Design review of an antibody Fv against a bacterial MmcQ/YjbR family DNA-binding protein

The binder covers a patch of strands and loops on its target, a bacterial MmcQ/YjbR family DNA-binding protein. A proline-rich loop presents a tyrosine beside methionine, valine and tryptophan side chains, with charged residues nearby. All structures and outcomes here are computed predictions, and none is a laboratory measurement.

Target sequence: MERAAEPAERFRRLCLALPEAYEQETWGSATYRVRGRIFAMQGGEARAVTVTCKSPPGVRDAMVQEDPGRFYVPPYVGPKGWIGVRLSSAVDWAELADLIEWSYRATAPKRVAARLDGAGR

Starting heavy and light chains: VH: EVQLVESGGGLVKPGGSLRLSCAASGFTFSSYFMHWVRQAPGKGLEWVSSISHNGGSTYYADSVKGRFTISRDNSGNSLFLQMNSLRVEDTAVYYCARVGLEEDEDGFAPVLENWGQGTLVTVSS VL: QSVLTQTPSASGTPGQRVTISCSGSRSNFGLGGLYWFQQFPGAAPQLLIYRANKRASGVPARFSGSKSDTSASLAISGLRSEDEAHYYCAATDLNRPYSVFGGGTKVTVL

In silico complex, binder last:
Amino acid sequence: MERAAEPAERFRRLCLALPEAYEQETWGSATYRVRGRIFAMQGGEARAVTVTCKSPPGVRDAMVQEDPGRFYVPPYVGPKGWIGVRLSSAVDWAELADLIEWSYRATAPKRVAARLDGAGR
Amino acid sequence: EVQLVESGGGLVKPGGSLRLSCAASGFTFSSYFMHWVRQAPGKGLEWVSSISHNGGSTYYADSVKGRFTISRDNSGNSLFLQMNSLRVEDTAVYYCARVGLEEDEDGFAPVLENWGQGTLVTVSS
Amino acid sequence: QSVLTQTPSASGTPGQRVTISCSGSRSNFGLGGLYWFQQFPGAAPQLLIYRANKRASGVPARFSGSKSDTSASLAISGLRSEDEAHYYCAATDLNRPYSVFGGGTKVTVL
């Protein structure tokens, strides 16, 4: 039971490590923002946590096709190029961190995102 | 300027089939998640089915799963609902609805903002 | 799928304030949206309120909404005869492909 909450906390820490990133809870669900704009969101239930973020063009559809058990097209943000990720039993954290960083860079002002390049990318 | 126009309703016997259409105009149809929602006479609203903007994902209420098929033709700006094995309890006005997305300081909100006029399906012996 | 609970009716005289309630679970009221629709007889639902308290374009300021974790309210101040209709709450979670609806509240203007 306690282990089901660990992936969500690790995801939270990945998001909050980015420059000026902050968490804003909306109706019991976490959103992760930079300069007011959402770059990642948490959803699902305690035993079936999901996350969504923006995806590089073409990458979401390829990932969903290759591994629909881990990736999906979110219902409403999907047309905007977002990817859904299930944080169930097997999470590739390096892969997820890369998705989060890409979403952050696509969301943050260029000057803010450039601080990642100064810190070693 | 956004318009959604349903058609294809009518009277059908139990066990029969109907195909509903929804013609979309005034917006980029291929960018929107779409719902079918129904309302039995004198009753409330019930979600029936949904389809992703590109048609890659489809979803169904348990009461219609296996009998109804949602589809879309984005080049023809049309949404469809194929209804097979119809039952008396499927009698309703069927609406198509566009689900938009607003982003602001408070986050994202799906917005069920545009509905068609509905088409009546009557399932009767 | 979950069903939101509304009182079935409410009434008032012209000029009064009428409040309609809608209750559900925290998961019904998840990330994304809570809506109020107005429906006149023979017509499609019309969006009044989205995100619990934001008025759709063209909706008069006398309509207002509020929400807690498990309940929501629609208030109609300065009630008018043209407000006589059915009112539905609805909710959509950004992570779910469906919307859930309340059973509706018939507002009668006396």
């Amino acid at each position: 039971m306690e282990r089901a909450a660990e992936p969500a906390e690790r995801f939270r820490r990945l998001c909050l490590a980015l420059p000026e990133a902050y968490e804003q809870e909306t109706w019991g669900s976490a959103t992760y923002r930079v300069r007011g704009r959402i770059f990642a969101m948490q959803g699902g239930e305690a035993r079936a946590v999901t996350v969504t973020c923006k995806s590089p063009p073409g990458v979401r559809d390829a990932m969903v096709q290759e591994d629909p058990g881990r990736f999906y097209v979110p219902p409403y943000v999907g047309p905007k190029g977002w990817i859904g990720v299930r944080l169930s039993s097997a999470v590739d954290w390096a892969e997820l961190a890369d998705l989060i960083e890409w979403s952050y860079r696509a969301t943050a002002p260029k000057r803010v995102a450039a601080r990642l390049d100064g810190a070693g990318r | 300027e956004v318009q959604l126009v349903e058609s294809g309703g009518g009277l059908v016997k139990p066990g029969g089939s109907l195909r509903l259409s929804c013609a979309a105009s005034g917006f980029t149809f291929s960018s929107y998640f779409m719902h079918w929602v129904r309302q039995a006479p004198g009753k409330g609203l019930e979600w029936v089915s949904s389809i992703s903007h590109n048609g890659g994902s489809t979803y169904y209420a348990d009461s219609v799963k296996g009998r109804f098929t949602i589809s879309r033709d984005n080049s023809g700006n049309s949404l469809f609902l194929q209804m097979n094995s119809l039952r008396v309890e499927d009698t309703a006005v069927y609406y198509c609805a566009r689900v938009g997305l607003e982003e602001d300081e408070d986050g994202f909100a799906p917005v069920l903002e545009n509905w068609g006029q509905g088409t009546l399906v009557t399932v009767s012996s | 799928q979950s069903v939101l609970t509304q009182t079935p009716s409410a009434s008032g005289t012209p000029g009064q304030r009428v409040t309609i309630s809608c209750s559900g679970s925290r998961s019904n009221f998840g990330l994304g949206g809570l809506y109020w629709f107005q429906q006149f007889p023979g017509a499609a639902p019309q969006l009044l309120i989205y995100r619990a308290n934001k008025r759709a374009s063209g909706v008069p300021a006398r309509f207002s909404g509020s929400k807690s974790d498990t309940s929501a309210s629609l208030a109609i101040s300065g009630l008018r005869s043209e407000d006589e209709a059915h009112y539905y709450c609805a909710a959509t979670d950004l992570n779910r492909p469906y919307s859930v609806f309340g059973g509706g509240t018939k507002v009668t203007v006396l």

Numbering is sequential along each chain. At the start, target Tyr76 is surrounded by heavy-chain Phe33, Val99, Leu101 and Pro110 and light-chain Thr92 and Leu94. Heavy-chain Phe108 lies against target Ile38, Met41, Val77 and Trp82, while light-chain CDR-L2 covers target Trp27. Each mutant is made from, and compared with, the best design so far, called the baseline.

Swapping in heavy-chain Phe33→Asp leaves the Fv a far stronger predicted binder. In CDR-H1, the phenylalanine rests on target Pro75 and Tyr76. The aspartate instead hydrogen bonds to the backbone of Tyr76 and lies against Pro79. A short hydrogen-bond acceptor apparently suits this stretch of backbone better than a ring laid over it. This mutant becomes the baseline.

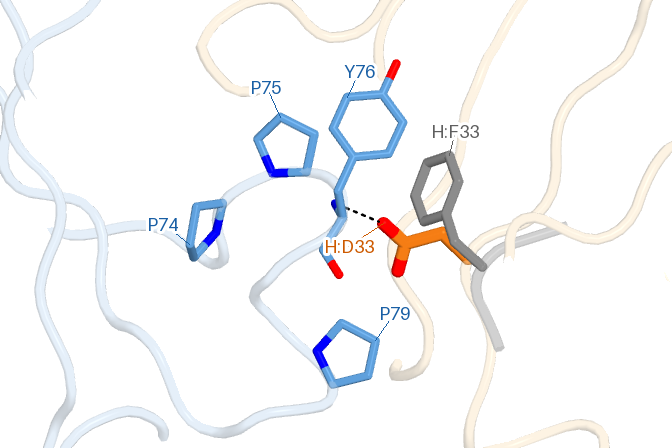
Heavy-chain Phe33→Asp beside target Pro75, Tyr76 and Pro79, with the old side chain gray, the new one orange and target residues blue. Dashes in these pictures mark polar contacts in a single prediction; the text follows the consensus of the predictions, so the two can differ.

Once heavy-chain Tyr59→Leu and light-chain Leu94→Gln are made, the modelled interaction is severely undermined. Tyr59 in CDR-H2 only grazes target Tyr72, Val73 and Pro75, whereas Leu94 in CDR-L3 sits against target Tyr76. The mutant cannot be placed reliably on the target. A polar amide may be a poor substitute for leucine against the ring, but either swap could be responsible, and neither is kept.

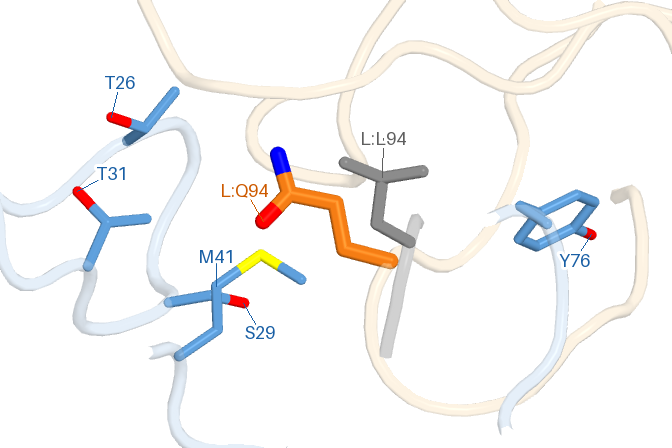
Light-chain Leu94→Gln near target Met41 and Tyr76, with the mutant laid onto the earlier design's pose.

For the light-chain Leu34→Ile mutant, the predicted strength of binding stays about the same. Neither side chain at this CDR-L1 position keeps a steady contact with the target, so exchanging similar hydrophobic residues plausibly matters little. The baseline keeps Leu34.

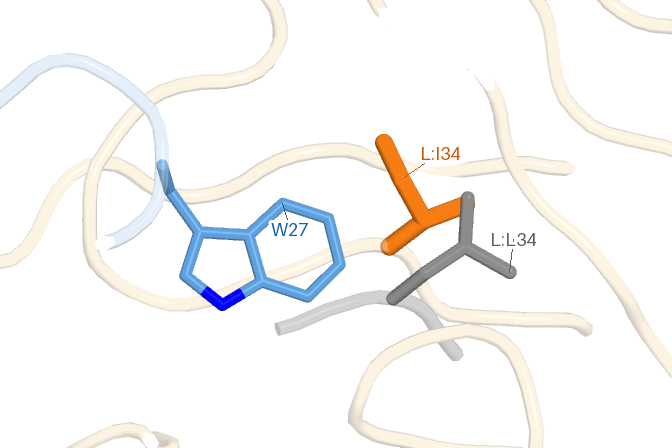
Light-chain Leu34→Ile with target Trp27.

Swapping in light-chain Gly30→Arg is expected to leave an about equally good binder. The CDR-L1 glycine just brushes target Trp27, while the arginine lies against that ring and forms a salt bridge with target Glu25. The added contacts bring no clear benefit, perhaps because ordering and desolvating a long charged side chain offsets them. The swap is not carried forward.

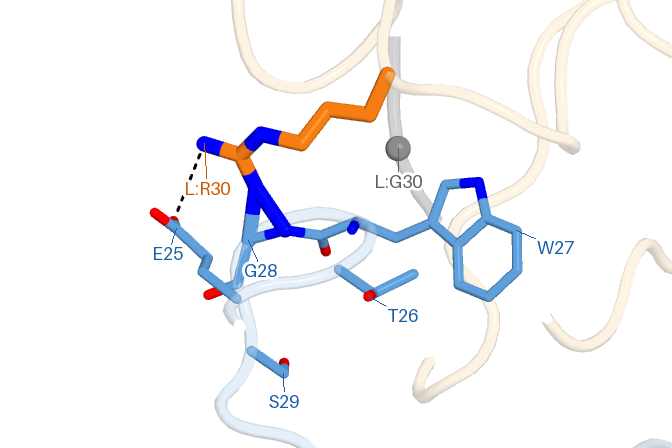
Light-chain Gly30→Arg near target Glu25 and Trp27, with the old binder laid onto the new pose.

Once heavy-chain Asp106→Lys is made, the computed interaction is essentially preserved. This CDR-H3 residue hydrogen bonds to target Arg33 through its own backbone both before and after, which probably explains why even a charge reversal is tolerated. Asp106 stays.

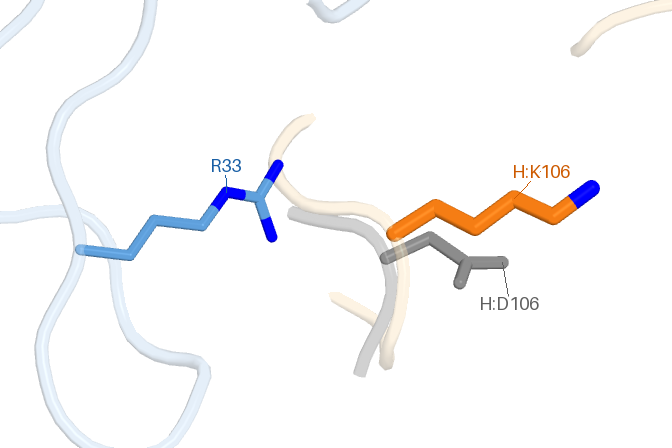
Heavy-chain Asp106→Lys beside target Arg33.

For the mutant with heavy-chain Ser31→Phe and light-chain Ser99→Gly, the predicted strength of binding shrinks. Position 31 in CDR-H1 only skims target Pro79 with either side chain. In CDR-L3, glycine gives up the serine's faint contact with target Tyr76, and nearby light-chain Arg96 loses its backbone hydrogen bond to that residue. Light-chain Arg26 gains a salt bridge to target Glu25, evidently without compensating. Glycine may loosen the loop, though the swaps are not tested separately. Both are dropped.

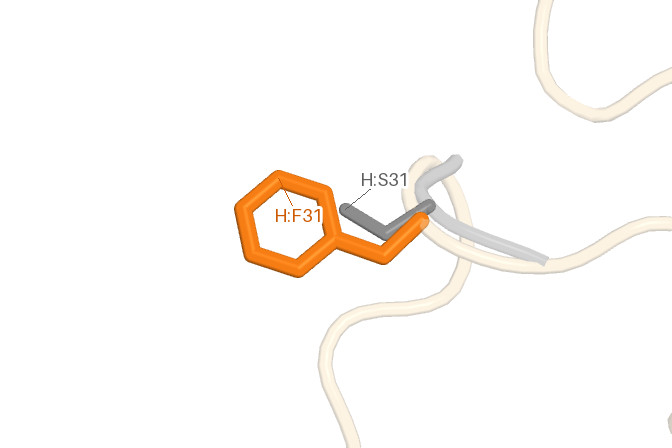
Heavy-chain Ser31→Phe, with no target residue close enough to be drawn.

Swapping in heavy-chain Asp33→Tyr and light-chain Pro97→Gly leaves a far weaker predicted binder. In the baseline, Asp33 bonds to the backbone of target Tyr76 and Pro97 in CDR-L3 rests on target Pro75. The mutant has no dependable docked position. Losing the carboxylate and losing the proline's stiffness could each contribute, and the baseline stands.

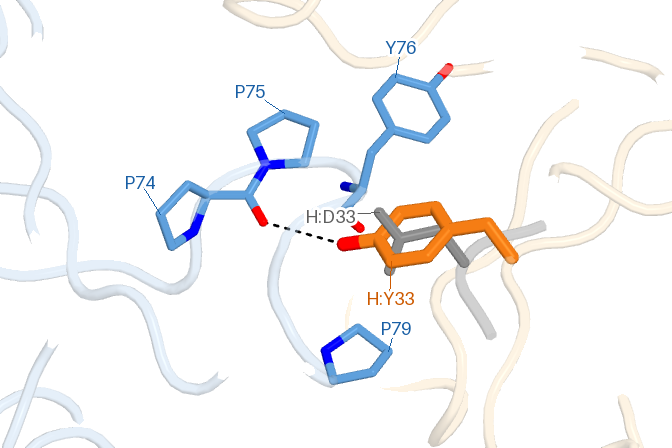
Heavy-chain Asp33→Tyr beside target Pro74, Pro75, Tyr76 and Pro79.

Once heavy-chain Asp33→Trp and light-chain Gly30→Leu are made, the modelled interaction is greatly weakened. A bulky indole replaces the aspartate at the target's Tyr76 backbone, leucine replaces a glycine at the edge of target Trp27, and no trustworthy arrangement emerges. Since light-chain position 30 tolerates arginine, the tryptophan is the likelier cause. Neither swap is kept.

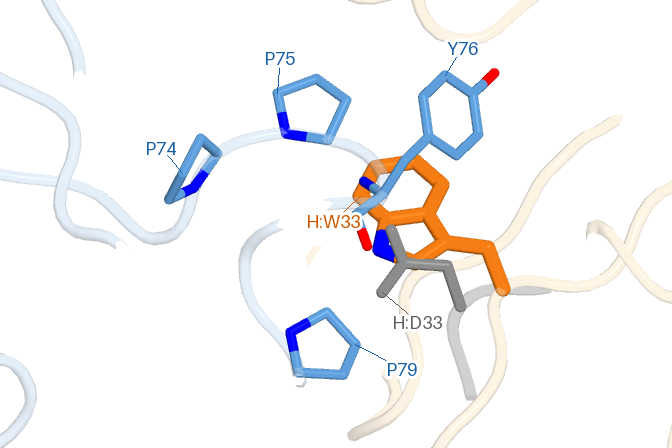
Heavy-chain Asp33→Trp beside target Pro75, Tyr76 and Pro79.

For the heavy-chain Asp106→Leu mutant, the expected strength of binding persists. The backbone hydrogen bond to target Arg33 again survives. Acidic, basic and hydrophobic residues fare about alike here, suggesting that the main chain does the work. The baseline is unchanged.

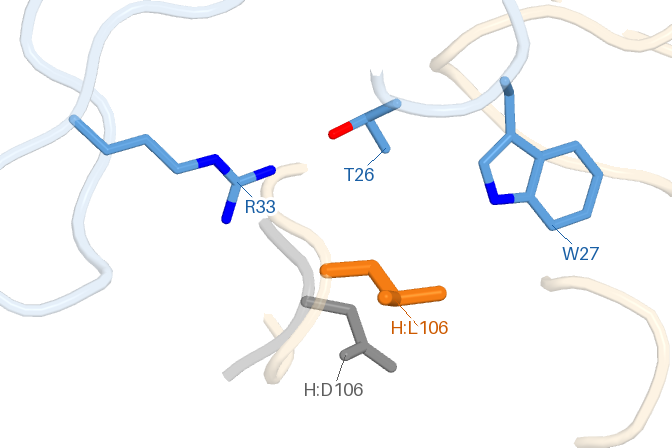
Heavy-chain Asp106→Leu with target Thr26, Trp27 and Arg33.

Swapping in heavy-chain Asp33→His leaves a much weaker predicted binder. Histidine rests on target Pro75 and Tyr76 as the original phenylalanine does, without the aspartate's hydrogen bond or its contact with Pro79. A new contact between heavy-chain Phe108 and target Lys80 does not make up the difference. This single swap suggests that polarity alone is not enough, and that the side chain must fit against the target backbone. Asp33 stays.

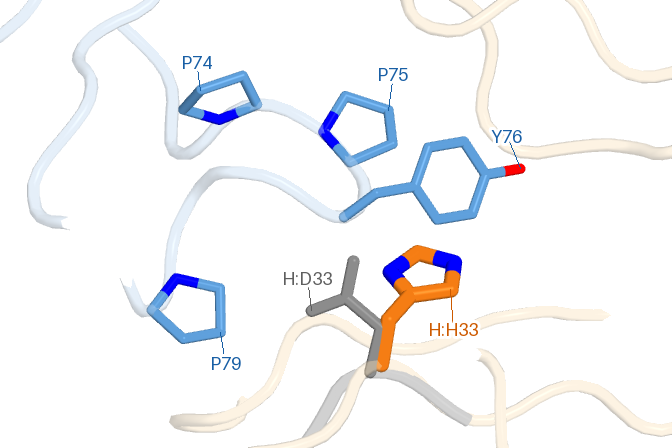
Heavy-chain Asp33→His beside target Pro75, Tyr76 and Pro79.

Once heavy-chain Pro110→Leu and light-chain Phe29→Leu are made, the computed interaction is undermined. Leu110 in CDR-H3 still meets target Tyr76, but Leu29 in CDR-L1 loses the phenylalanine's contact with target Trp27. Elsewhere, heavy-chain Glu103 gains packing against target Arg37. The cost could come from the missing aromatic contact, a less rigid CDR-H3 or both. The pair is set aside.

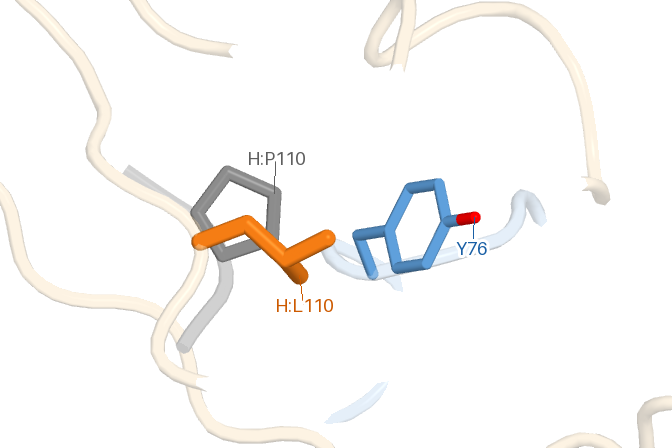
Heavy-chain Pro110→Leu beside target Tyr76.

For the mutant with heavy-chain Asp33→Ala and light-chain Leu94→Pro, the predicted strength of binding shrinks sharply. Both original residues engage target Tyr76, and the mutant finds no convincing placement. Alanine's side chain cannot hydrogen bond, and proline may distort CDR-L3, but their effects cannot be separated. The baseline holds.

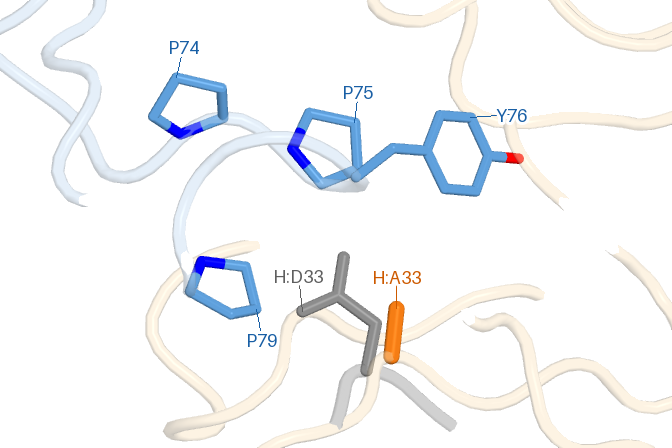
Heavy-chain Asp33→Ala beside target Pro75, Tyr76 and Pro79.

Swapping in heavy-chain Asp33→Tyr and light-chain Thr92→Ser is expected to leave a far weaker binder. Thr92 in CDR-L3 lies against target Tyr76, whose backbone Asp33 holds, and the mutant's position is too uncertain to read contacts from. Serine removes only a methyl group, so suspicion falls mainly on the tyrosine. Neither is carried forward.

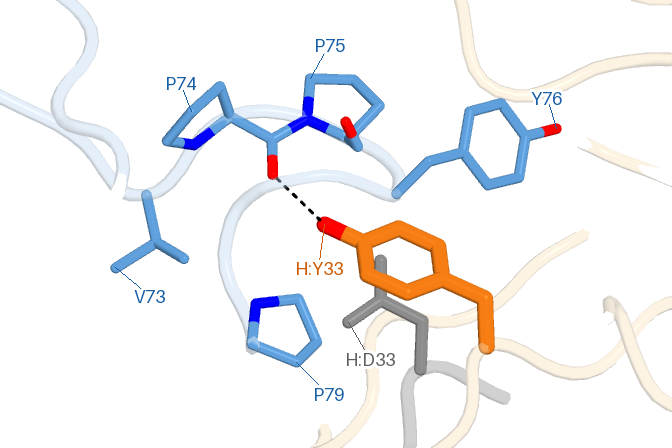
Heavy-chain Asp33→Tyr with target Val73, Pro75, Tyr76 and Pro79.

Once heavy-chain His53→Ile and light-chain Gly33→Asn are made, the modelled interaction is strengthened. In CDR-H2, histidine lies on target Gly78 and Pro79, whereas isoleucine spans Val73 and Pro79. Heavy-chain Asn54 and Tyr59 settle onto target Val73 and Pro75 respectively, and light-chain Arg96 gains a hydrogen bond to target Ser29. Heavy-chain Asp33 leaves Pro79 but keeps its hydrogen bond. Light-chain position 33 only grazes target Trp27 either way. A branched hydrophobic side chain matching this nonpolar ridge is the likelier explanation, although no mutant isolates it. Both swaps enter the baseline.

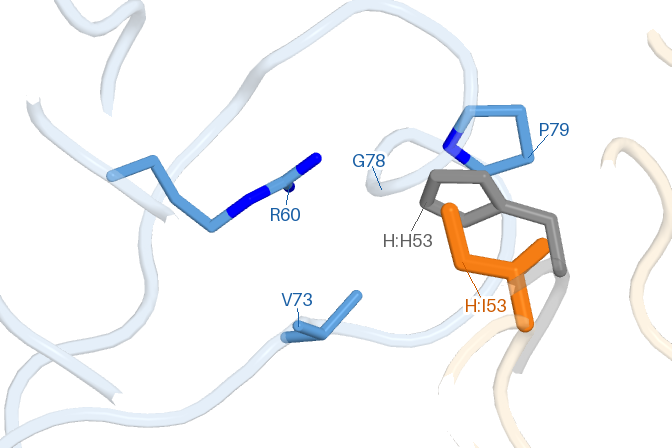
Heavy-chain His53→Ile with target Arg60, Val73, Gly78 and Pro79.

For heavy-chain Asp33→Tyr alone on this baseline, the predicted strength of binding falls steeply. The carboxylate that bonds to the backbone of target Tyr76 is gone, and the Fv can no longer be docked with confidence. Tyrosine is enough to cause the loss here, which supports blaming it in the earlier pairs. Asp33 is retained.

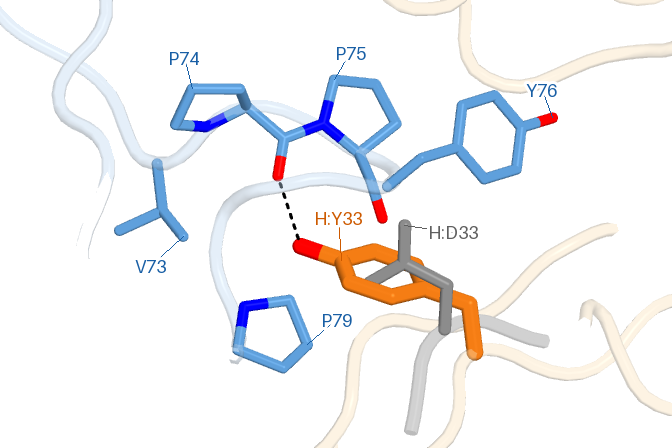
Heavy-chain Asp33→Tyr near target Val73, Pro74, Pro75, Tyr76 and Pro79.

The best design overall carries heavy-chain Phe33→Asp and His53→Ile with light-chain Gly33→Asn. It is predicted to bind far better than the starting Fv, with moderate confidence in the modelled interface.

Final heavy and light chains: VH: EVQLVESGGGLVKPGGSLRLSCAASGFTFSSYDMHWVRQAPGKGLEWVSSISINGGSTYYADSVKGRFTISRDNSGNSLFLQMNSLRVEDTAVYYCARVGLEEDEDGFAPVLENWGQGTLVTVSS VL: QSVLTQTPSASGTPGQRVTISCSGSRSNFGLGNLYWFQQFPGAAPQLLIYRANKRASGVPARFSGSKSDTSASLAISGLRSEDEAHYYCAATDLNRPYSVFGGGTKVTVL

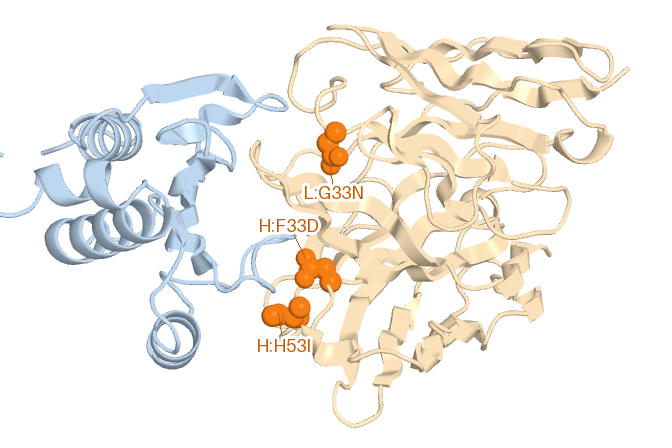
The whole final complex, with the target pale blue, the binder pale orange and side chains that differ from the start as orange spheres.

The predictions favor a binder built around the target loop from Val73 to Lys80. The clearest preference is for aspartate at heavy-chain 33, hydrogen bonded to the backbone of target Tyr76. That tyrosine is enclosed by heavy-chain His35 and by the nonpolar heavy-chain Val99, Leu101 and Pro110 and light-chain Leu94. An aliphatic residue at heavy-chain 53 appears to suit target Val73 and Pro79. Heavy-chain Phe108 against target Val77 and Trp82, heavy-chain Glu103 paired with target Arg37, and the hydrogen bonds of light-chain Asn95 and Arg96 also support the modelled interface, though no swap tests them.

The predictions argue against rings at heavy-chain 33. Less certainly, because the evidence comes from paired swaps, they disfavor alanine there, glutamine or proline at light-chain 94, new glycines in CDR-L3, and leucine in place of heavy-chain Pro110 or light-chain Phe29. Heavy-chain 106 and light-chain 30 and 34 tolerate the single swaps tried, but offer no predicted gain.